# Designing a minibinder for acetaldehyde dehydrogenase

The target is acetaldehyde dehydrogenase from Pseudomonadota.

Target sequence: MIERVIATEAACALIERLRQQHGKIFFYQSHGCCEGSVPMCFAEGEMGLNSEDVQLGAIGGVPFYASRGQSDYLQGLQLTIDVVPGDGGTFSLEEGSGQHFVARLRLWTDDEARALQAQQAG

Starting binder sequence: QRKAKLRREKRANVRQLAKWARRYFRAKVRKQGPKAAPKLRAHAIDALKYRFGDDFPDFLDEFKKVFDQ

Co-folded model of the target and the binder:
Amino acid sequence: MIERVIATEAACALIERLRQQHGKIFFYQSHGCCEGSVPMCFAEGEMGLNSEDVQLGAIGGVPFYASRGQSDYLQGLQLTIDVVPGDGGTFSLEEGSGQHFVARLRLWTDDEARALQAQQAG
Amino acid sequence: QRKAKLRREKRANVRQLAKWARRYFRAKVRKQGPKAAPKLRAHAIDALKYRFGDDFPDFLDEFKKVFDQ
């Protein structure tokens, strides 16, 4: 199973802390290109999804969304969600914790791209 | 109809985001002081841009109306 989005151990630890603090949470990958696209974390009910939005996967048991357009833009890449020190400058739930979520991008290998395409077709 | 439905959904999303951002903004200004307000307001508008991408200008007036309430 090829996962479009995965998380480091450090990110999973922060996710669990946020779940304990806020209950049900989700991620939304912002619009933008490359380094201009950031993951944001919200509590259920604080930010609405719409019919354009699709689920890319789940990290730490938490669903991860993006717009269909952004999902299409990111098709060639695996996202690894990590945490780094500092404030991300967004209104994401982890703000004030001393860390913020980041997305690290990696191109699929040819084998991974073929496997992902077969997985999405089936 | 599908475009009209999506636009209605996005307007509801904008109102919800503005209410959330307003709550967060007020908490931040209280902690950091009133001189932080212009920068924090600019960051709130950035959240609209992150959420809606290039479409964000279409919703900016609605965002501001709700945010400034």

All structures and binding effects here are computed rather than measured, and may be mistaken.

## Along the binder's first helix

Trial 1. Binder E9 lies against target N50 and hydrogen-bonds to S51, binder A21 touches target F91, and binder R23 forms a salt bridge with target E46. What do E9->D, A21->G and R23->P do together?

Prediction: The variant ranks far worse and has no reliable placement on the target. Proline and glycine probably destabilize helix 1, and the shorter aspartate may not reach target S51. The parent sequence stays, as it does unless a variant ranks better.

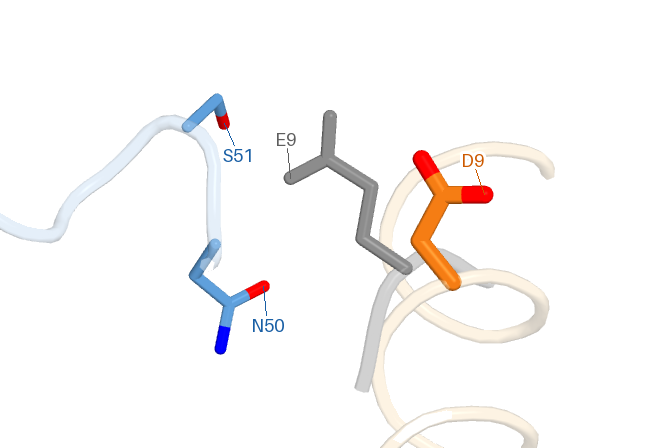
E9->D beside target N50 and S51, with the old side chain gray, the new one orange and target residues blue. Only one of the repeated predictions is pictured each time, with dashes for its possible hydrogen bonds; only those that persist from model to model count as bonds in the text.

Trial 2. Binder N13 hydrogen-bonds to target G48 and N50, and binder Y24 rests on target F91 and E95. In helix 2, binder Y50 touches target S30, V38, M40 and T90, its backbone bonding to H31. What follows from N13->R, Y24->I and Y50->G?

Prediction: Predicted binding is improved, and this becomes the parent sequence. R13 reaches target Y28 and forms a salt bridge with D53, I24 keeps the tyrosine's partners, and G50 only grazes target H31. The contacts of Y50's ring seem dispensable, but no single mutation can be credited.

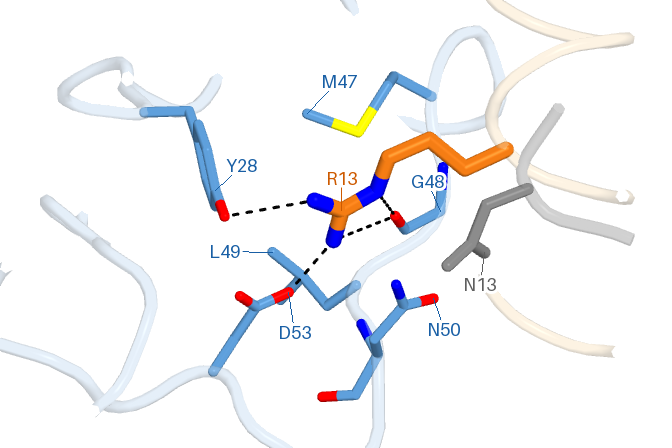
N13->R among target Y28, M47, G48, N50 and D53.

Trial 3. Binder L6 touches target E52, binder E9 bonds to target S51, and binder K28 pairs with target E95. How do L6->K, E9->D and K28->S fare?

Prediction: This is a much poorer predicted binder, with no dependable docking position. Shortening two polar side chains may break links near both ends of helix 1.

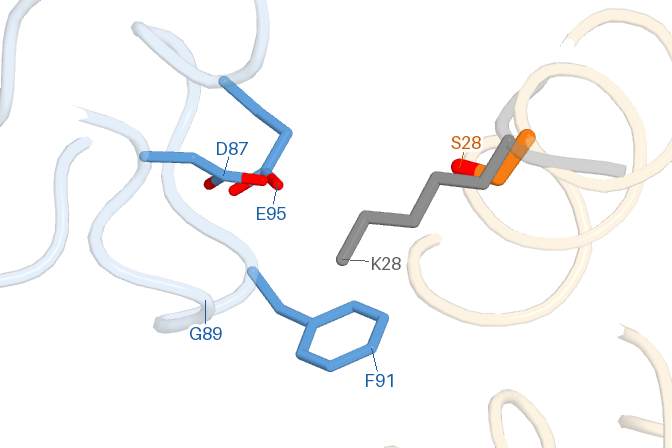
K28->S overlaid on the parent's pose, near target F91 and E95.

Trial 4. Binder Q1, at the N-terminus, has no lasting contact with the target. Does Q1->S matter?

Prediction: It ranks far worse, and the binder's placement becomes uncertain. The contacts do not explain this.

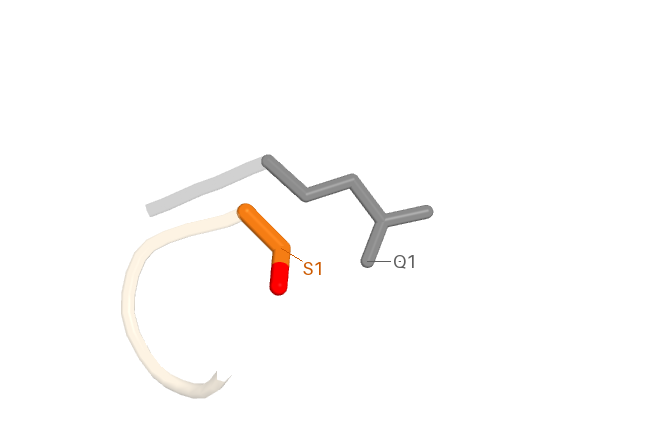
Q1->S overlaid on the parent's pose, with no target residue close enough to draw.

## Around target F91 and the N50 loop

Trial 5. Binder W20 touches target F42, E46 and L93 and bonds to the F91 backbone. Binder I24 meets target F91 and E95, while binder F25 has no consistent partner. What comes of W20->M, I24->K and F25->A?

Prediction: The combination ranks better and becomes the parent sequence. M20 fits against target F42, E46 and F91, while K24 bonds to the backbone of target T90 and S92 and pairs with E95. Flexible methionine may suit the aromatic patch and lysine its acidic rim, though their effects are not separated.

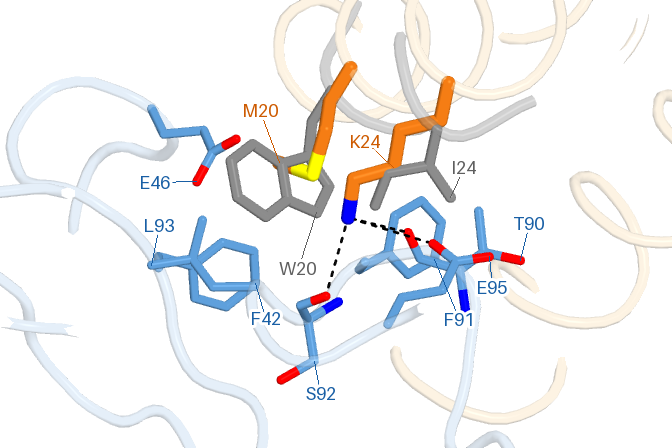
W20->M and I24->K with target F42, E46, T90, F91, S92 and E95.

Trial 6. Binder L17 touches target F42, M47 and F91, and binder F52, in helix 2, touches target Y28, M40, M47 and F91. With binder K24 bonded as just described, what is the effect of L17->I, K24->S and F52->V?

Prediction: Predicted binding is reduced. I17 loses target M47, S24 offers target E95 a hydrogen bond instead of a salt bridge, and V52 merely brushes target H31. Thinner hydrophobic packing and the lost charge are plausible causes.

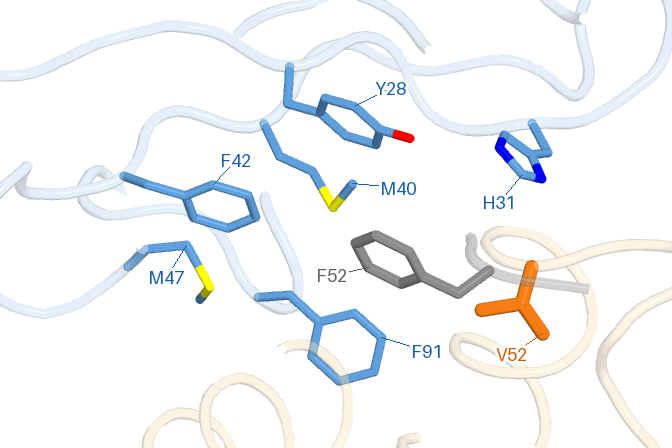
F52->V near target Y28, H31, M40, M47 and F91.

Trial 7. Binder E9 bonds to target S51, binder loop residue D54 bonds to target H31, and binder F63, in helix 3, skims target F91. Where do E9->R, D54->Q and F63->V rank?

Prediction: They rank far worse, leaving no trustworthy model of the complex. Charge reversal at position 9 could be responsible, as could a smaller residue 63 loosening the binder's fold.

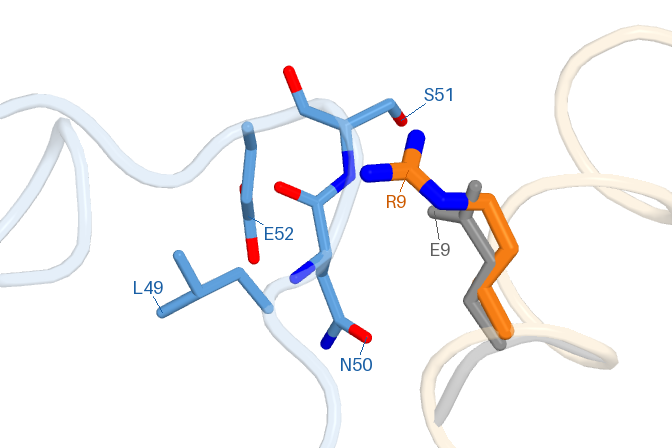
E9->R overlaid on the parent's pose, beside target N50, S51 and E52.

Trial 8. Binder K24 links target E95 with the backbone of T90 and S92. What does K24->R do?

Prediction: Predicted binding is greatly reduced. R24 instead pairs with target E46, bonds to the F91 backbone and touches L93, while binder H43 loses its bond to target T90. The charge is the same, so arginine's larger head probably fits this loop less well.

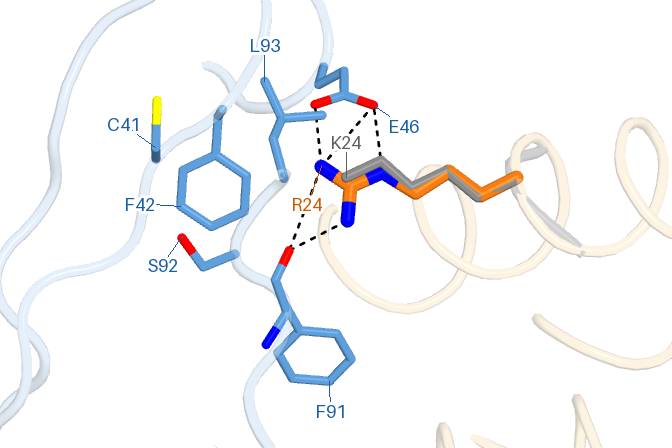
K24->R near target E46, F91 and L93, with the parent overlaid on the new pose.

Trial 9. Binder K10 lightly touches target N50 and E52. How does K10->L compare?

Prediction: The variant is a far poorer predicted binder. L10 just reaches target N50, and binder L6, H43 and F52 lose contacts with target N50, T90 and F91, respectively. A positive charge near acidic target E52 may help even without close contact.

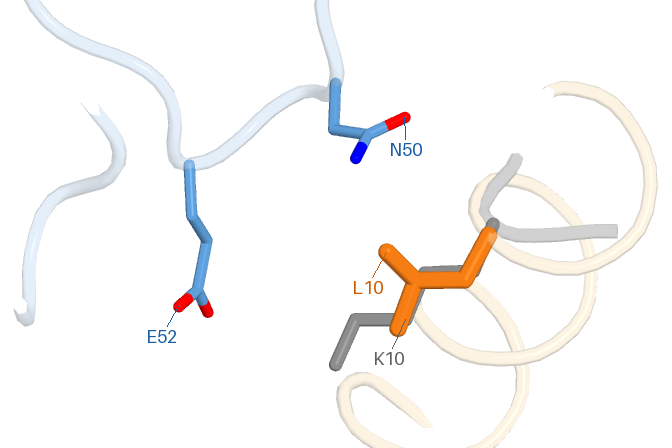
K10->L beside target N50 and E52.

Trial 10. Binder H43, in helix 2, hydrogen-bonds to target T90. What happens with H43->Q?

Prediction: The mutation ranks far worse. Q43 finds no stable partner, and binder F52 leaves target F91. In this pose, glutamine apparently cannot replace histidine's bond.

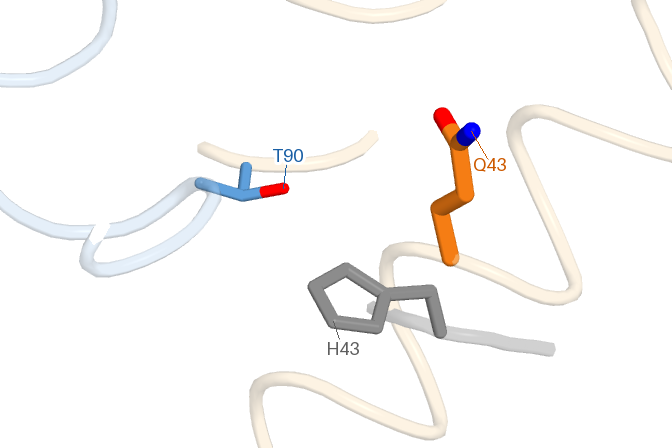
H43->Q beside target T90.

Trial 11. Binder L48, also in helix 2, grazes target F91. What does L48->F bring?

Prediction: Predicted binding is sharply reduced. F48 does settle against target F91, but binder K24 and H43 lose their bonds to target S92 and T90. The larger ring may disturb the fit of this whole loop.

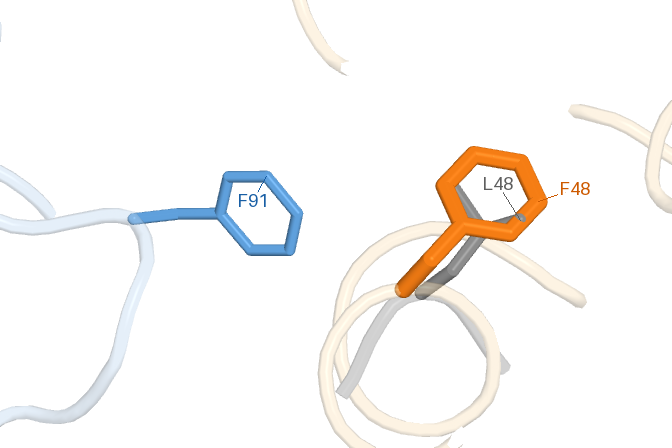
L48->F beside target F91.

## Target G48, H31 and E46

Trial 12. Binder R13 bonds to target Y28 and G48, touches M47 and forms a salt bridge with D53. What results from R13->N, which restores the starting residue?

Prediction: This is a better predicted binder and becomes the parent sequence. N13 bonds to target N50 and the G48 backbone. The pose shifts, bringing binder Q16 to target G45, binder A21 to target F91 and binder K24 to target E46. The smaller residue may let helix 1 sit more favorably, and the gain in trial 2 may have come from the other mutations.

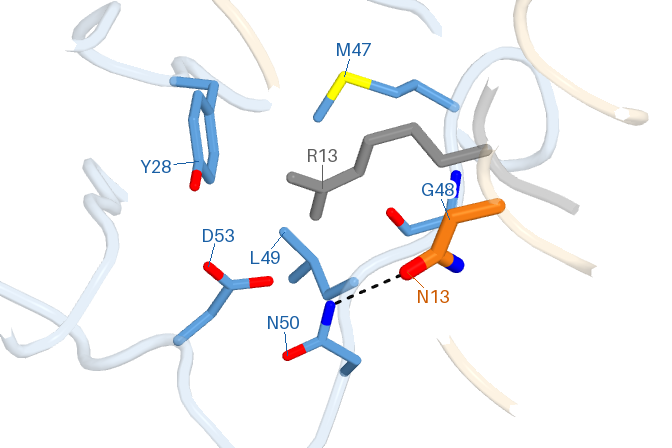
R13->N among target Y28, G48, N50 and D53.

Trial 13. Binder G53, in the loop after helix 2, bonds through its backbone to target H31. How does G53->T fare?

Prediction: It ranks much worse. T53 rests against target H31 without the hydrogen bond. That bond probably needs a backbone shape that glycine adopts more easily than branched threonine.

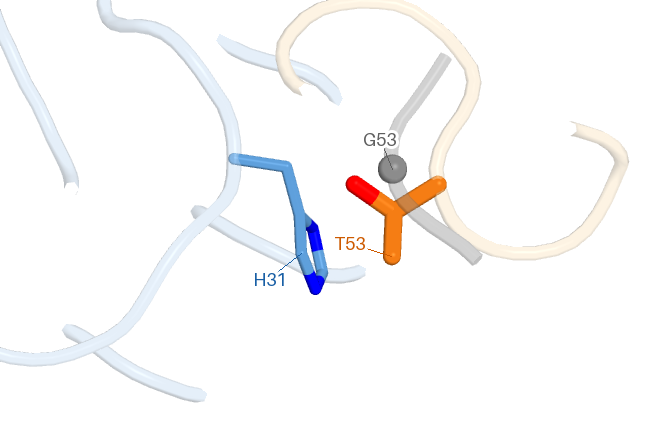
G53->T beside target H31.

Trial 14. Binder R23 forms a salt bridge with target E46. What is the effect of R23->K?

Prediction: Predicted binding is essentially unchanged, and the parent sequence keeps R23. K23 makes no persistent contact, so the bridge seems to add little, perhaps because binder K24 also pairs with target E46.

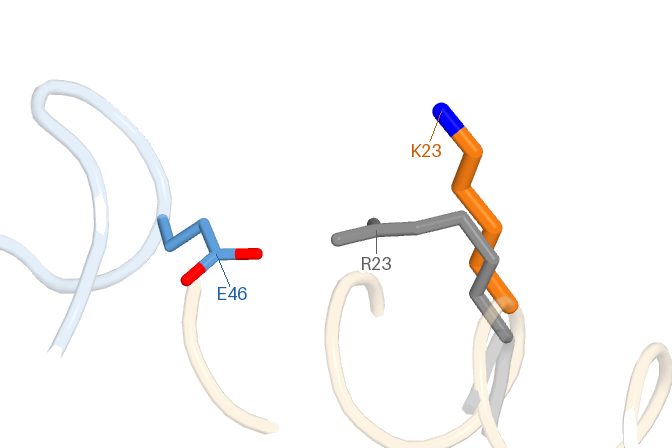
R23->K beside target E46.

## The edges at target E52 and G89

Trial 15. Binder L6 touches target N50 and E52, binder E9 bonds to target S51, and binder K28 pairs with target E95. What do L6->F, E9->G and K28->R yield?

Prediction: They yield a far poorer predicted binder that cannot be placed with confidence. Glycine removes the side chain that bonds to target S51 and may fray the helix. Every variant lacking E9 fares this way, which suggests it matters, although it is never mutated alone.

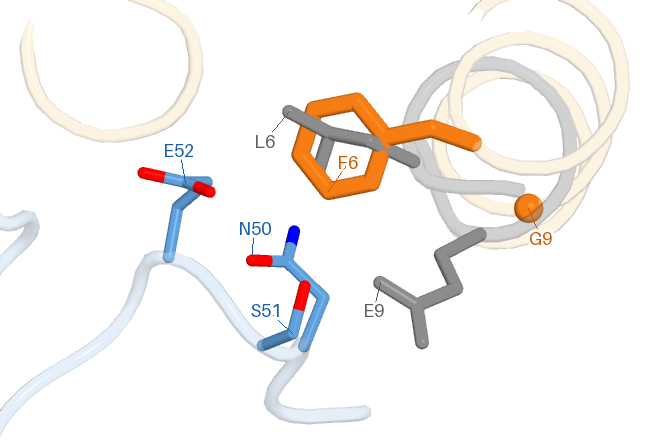
L6->F and E9->G near target N50, S51 and E52.

Trial 16. In the current parent sequence, binder H43 lies against target F91. What does H43->Q do here?

Prediction: Predicted binding is improved, and Q43 joins the parent sequence. It touches both target G89 and F91. The contrast with trial 10 probably reflects the shifted pose: there the mutation costs a bond to target T90, whereas here histidine has no such bond to lose.

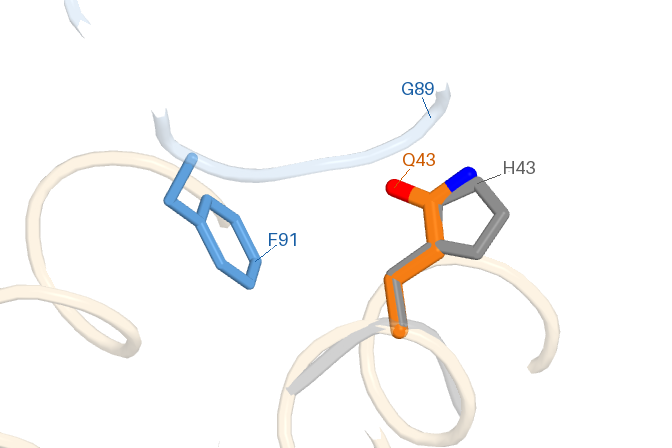
H43->Q beside target G89 and F91.

Trial 17. Binder L6 touches target N50 and E52, while binder L40 and K49, in helix 2, brush target F91 and H31, respectively. How do L6->Y, L40->V and K49->T rank?

Prediction: The variant ranks far worse. Y6 bonds to target E52 but leaves N50, V40 still skims target F91, and T49 has no regular partner. Binder N13 loses its bond to target G48, and binder Q43 leaves target G89 and F91, suggesting that the mutations together unsettle both helices at the interface.

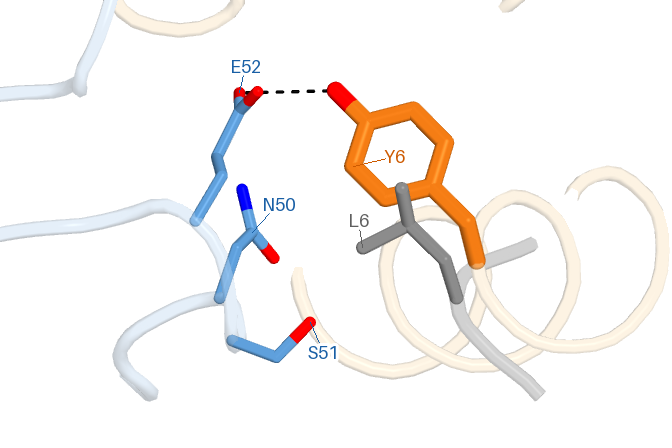
L6->Y near target N50, S51 and E52.

## The whole interface

The best design comes from trial 16 and ranks far better than the start, with a confidently modelled interface. Its net mutations are W20->M, Y24->K, F25->A, H43->Q and Y50->G.

Final binder sequence: QRKAKLRREKRANVRQLAKMARRKARAKVRKQGPKAAPKLRAQAIDALKGRFGDDFPDFLDEFKKVFDQ

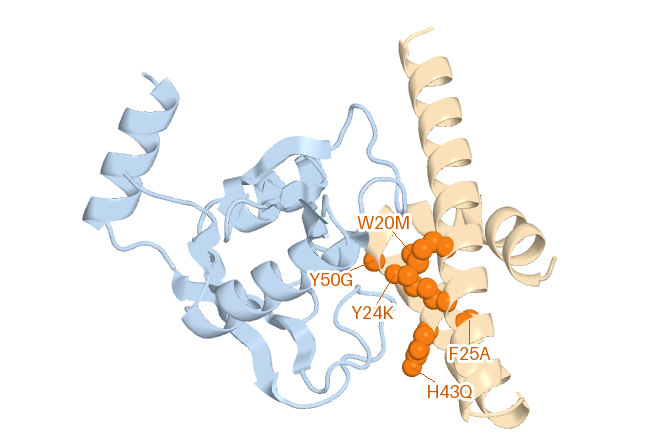
The final complex, with the target pale blue, the binder pale orange and side chains that differ from the start as orange spheres.

Along the target's G45–E52 loop, the predictions favor polar partners on helix 1: binder E9 for target S51, a positive K10 near target E52, and the amides N13 and Q16 for the target backbone. Around target F91, they favor small or flexible side chains (binder M20, A21, A25, Q43 and A44), with lysines at binder positions 24 and 28 for target E46 and E95. Binder R51 engages target Y28, M47 and D53, though no trial tests it, and the backbones of binder G50 and G53 hold target H31.

Single mutations argue against arginine at binder position 13 or 24, leucine at 10, phenylalanine at 48, threonine at 53 and, for unclear reasons, serine at 1. Combined mutations argue more tentatively against replacing E9, shrinking F52, or putting glycine or proline in helix 1. The preference at binder position 43 appears to depend on the pose, so a rejected mutation can merit another trial once the binder shifts.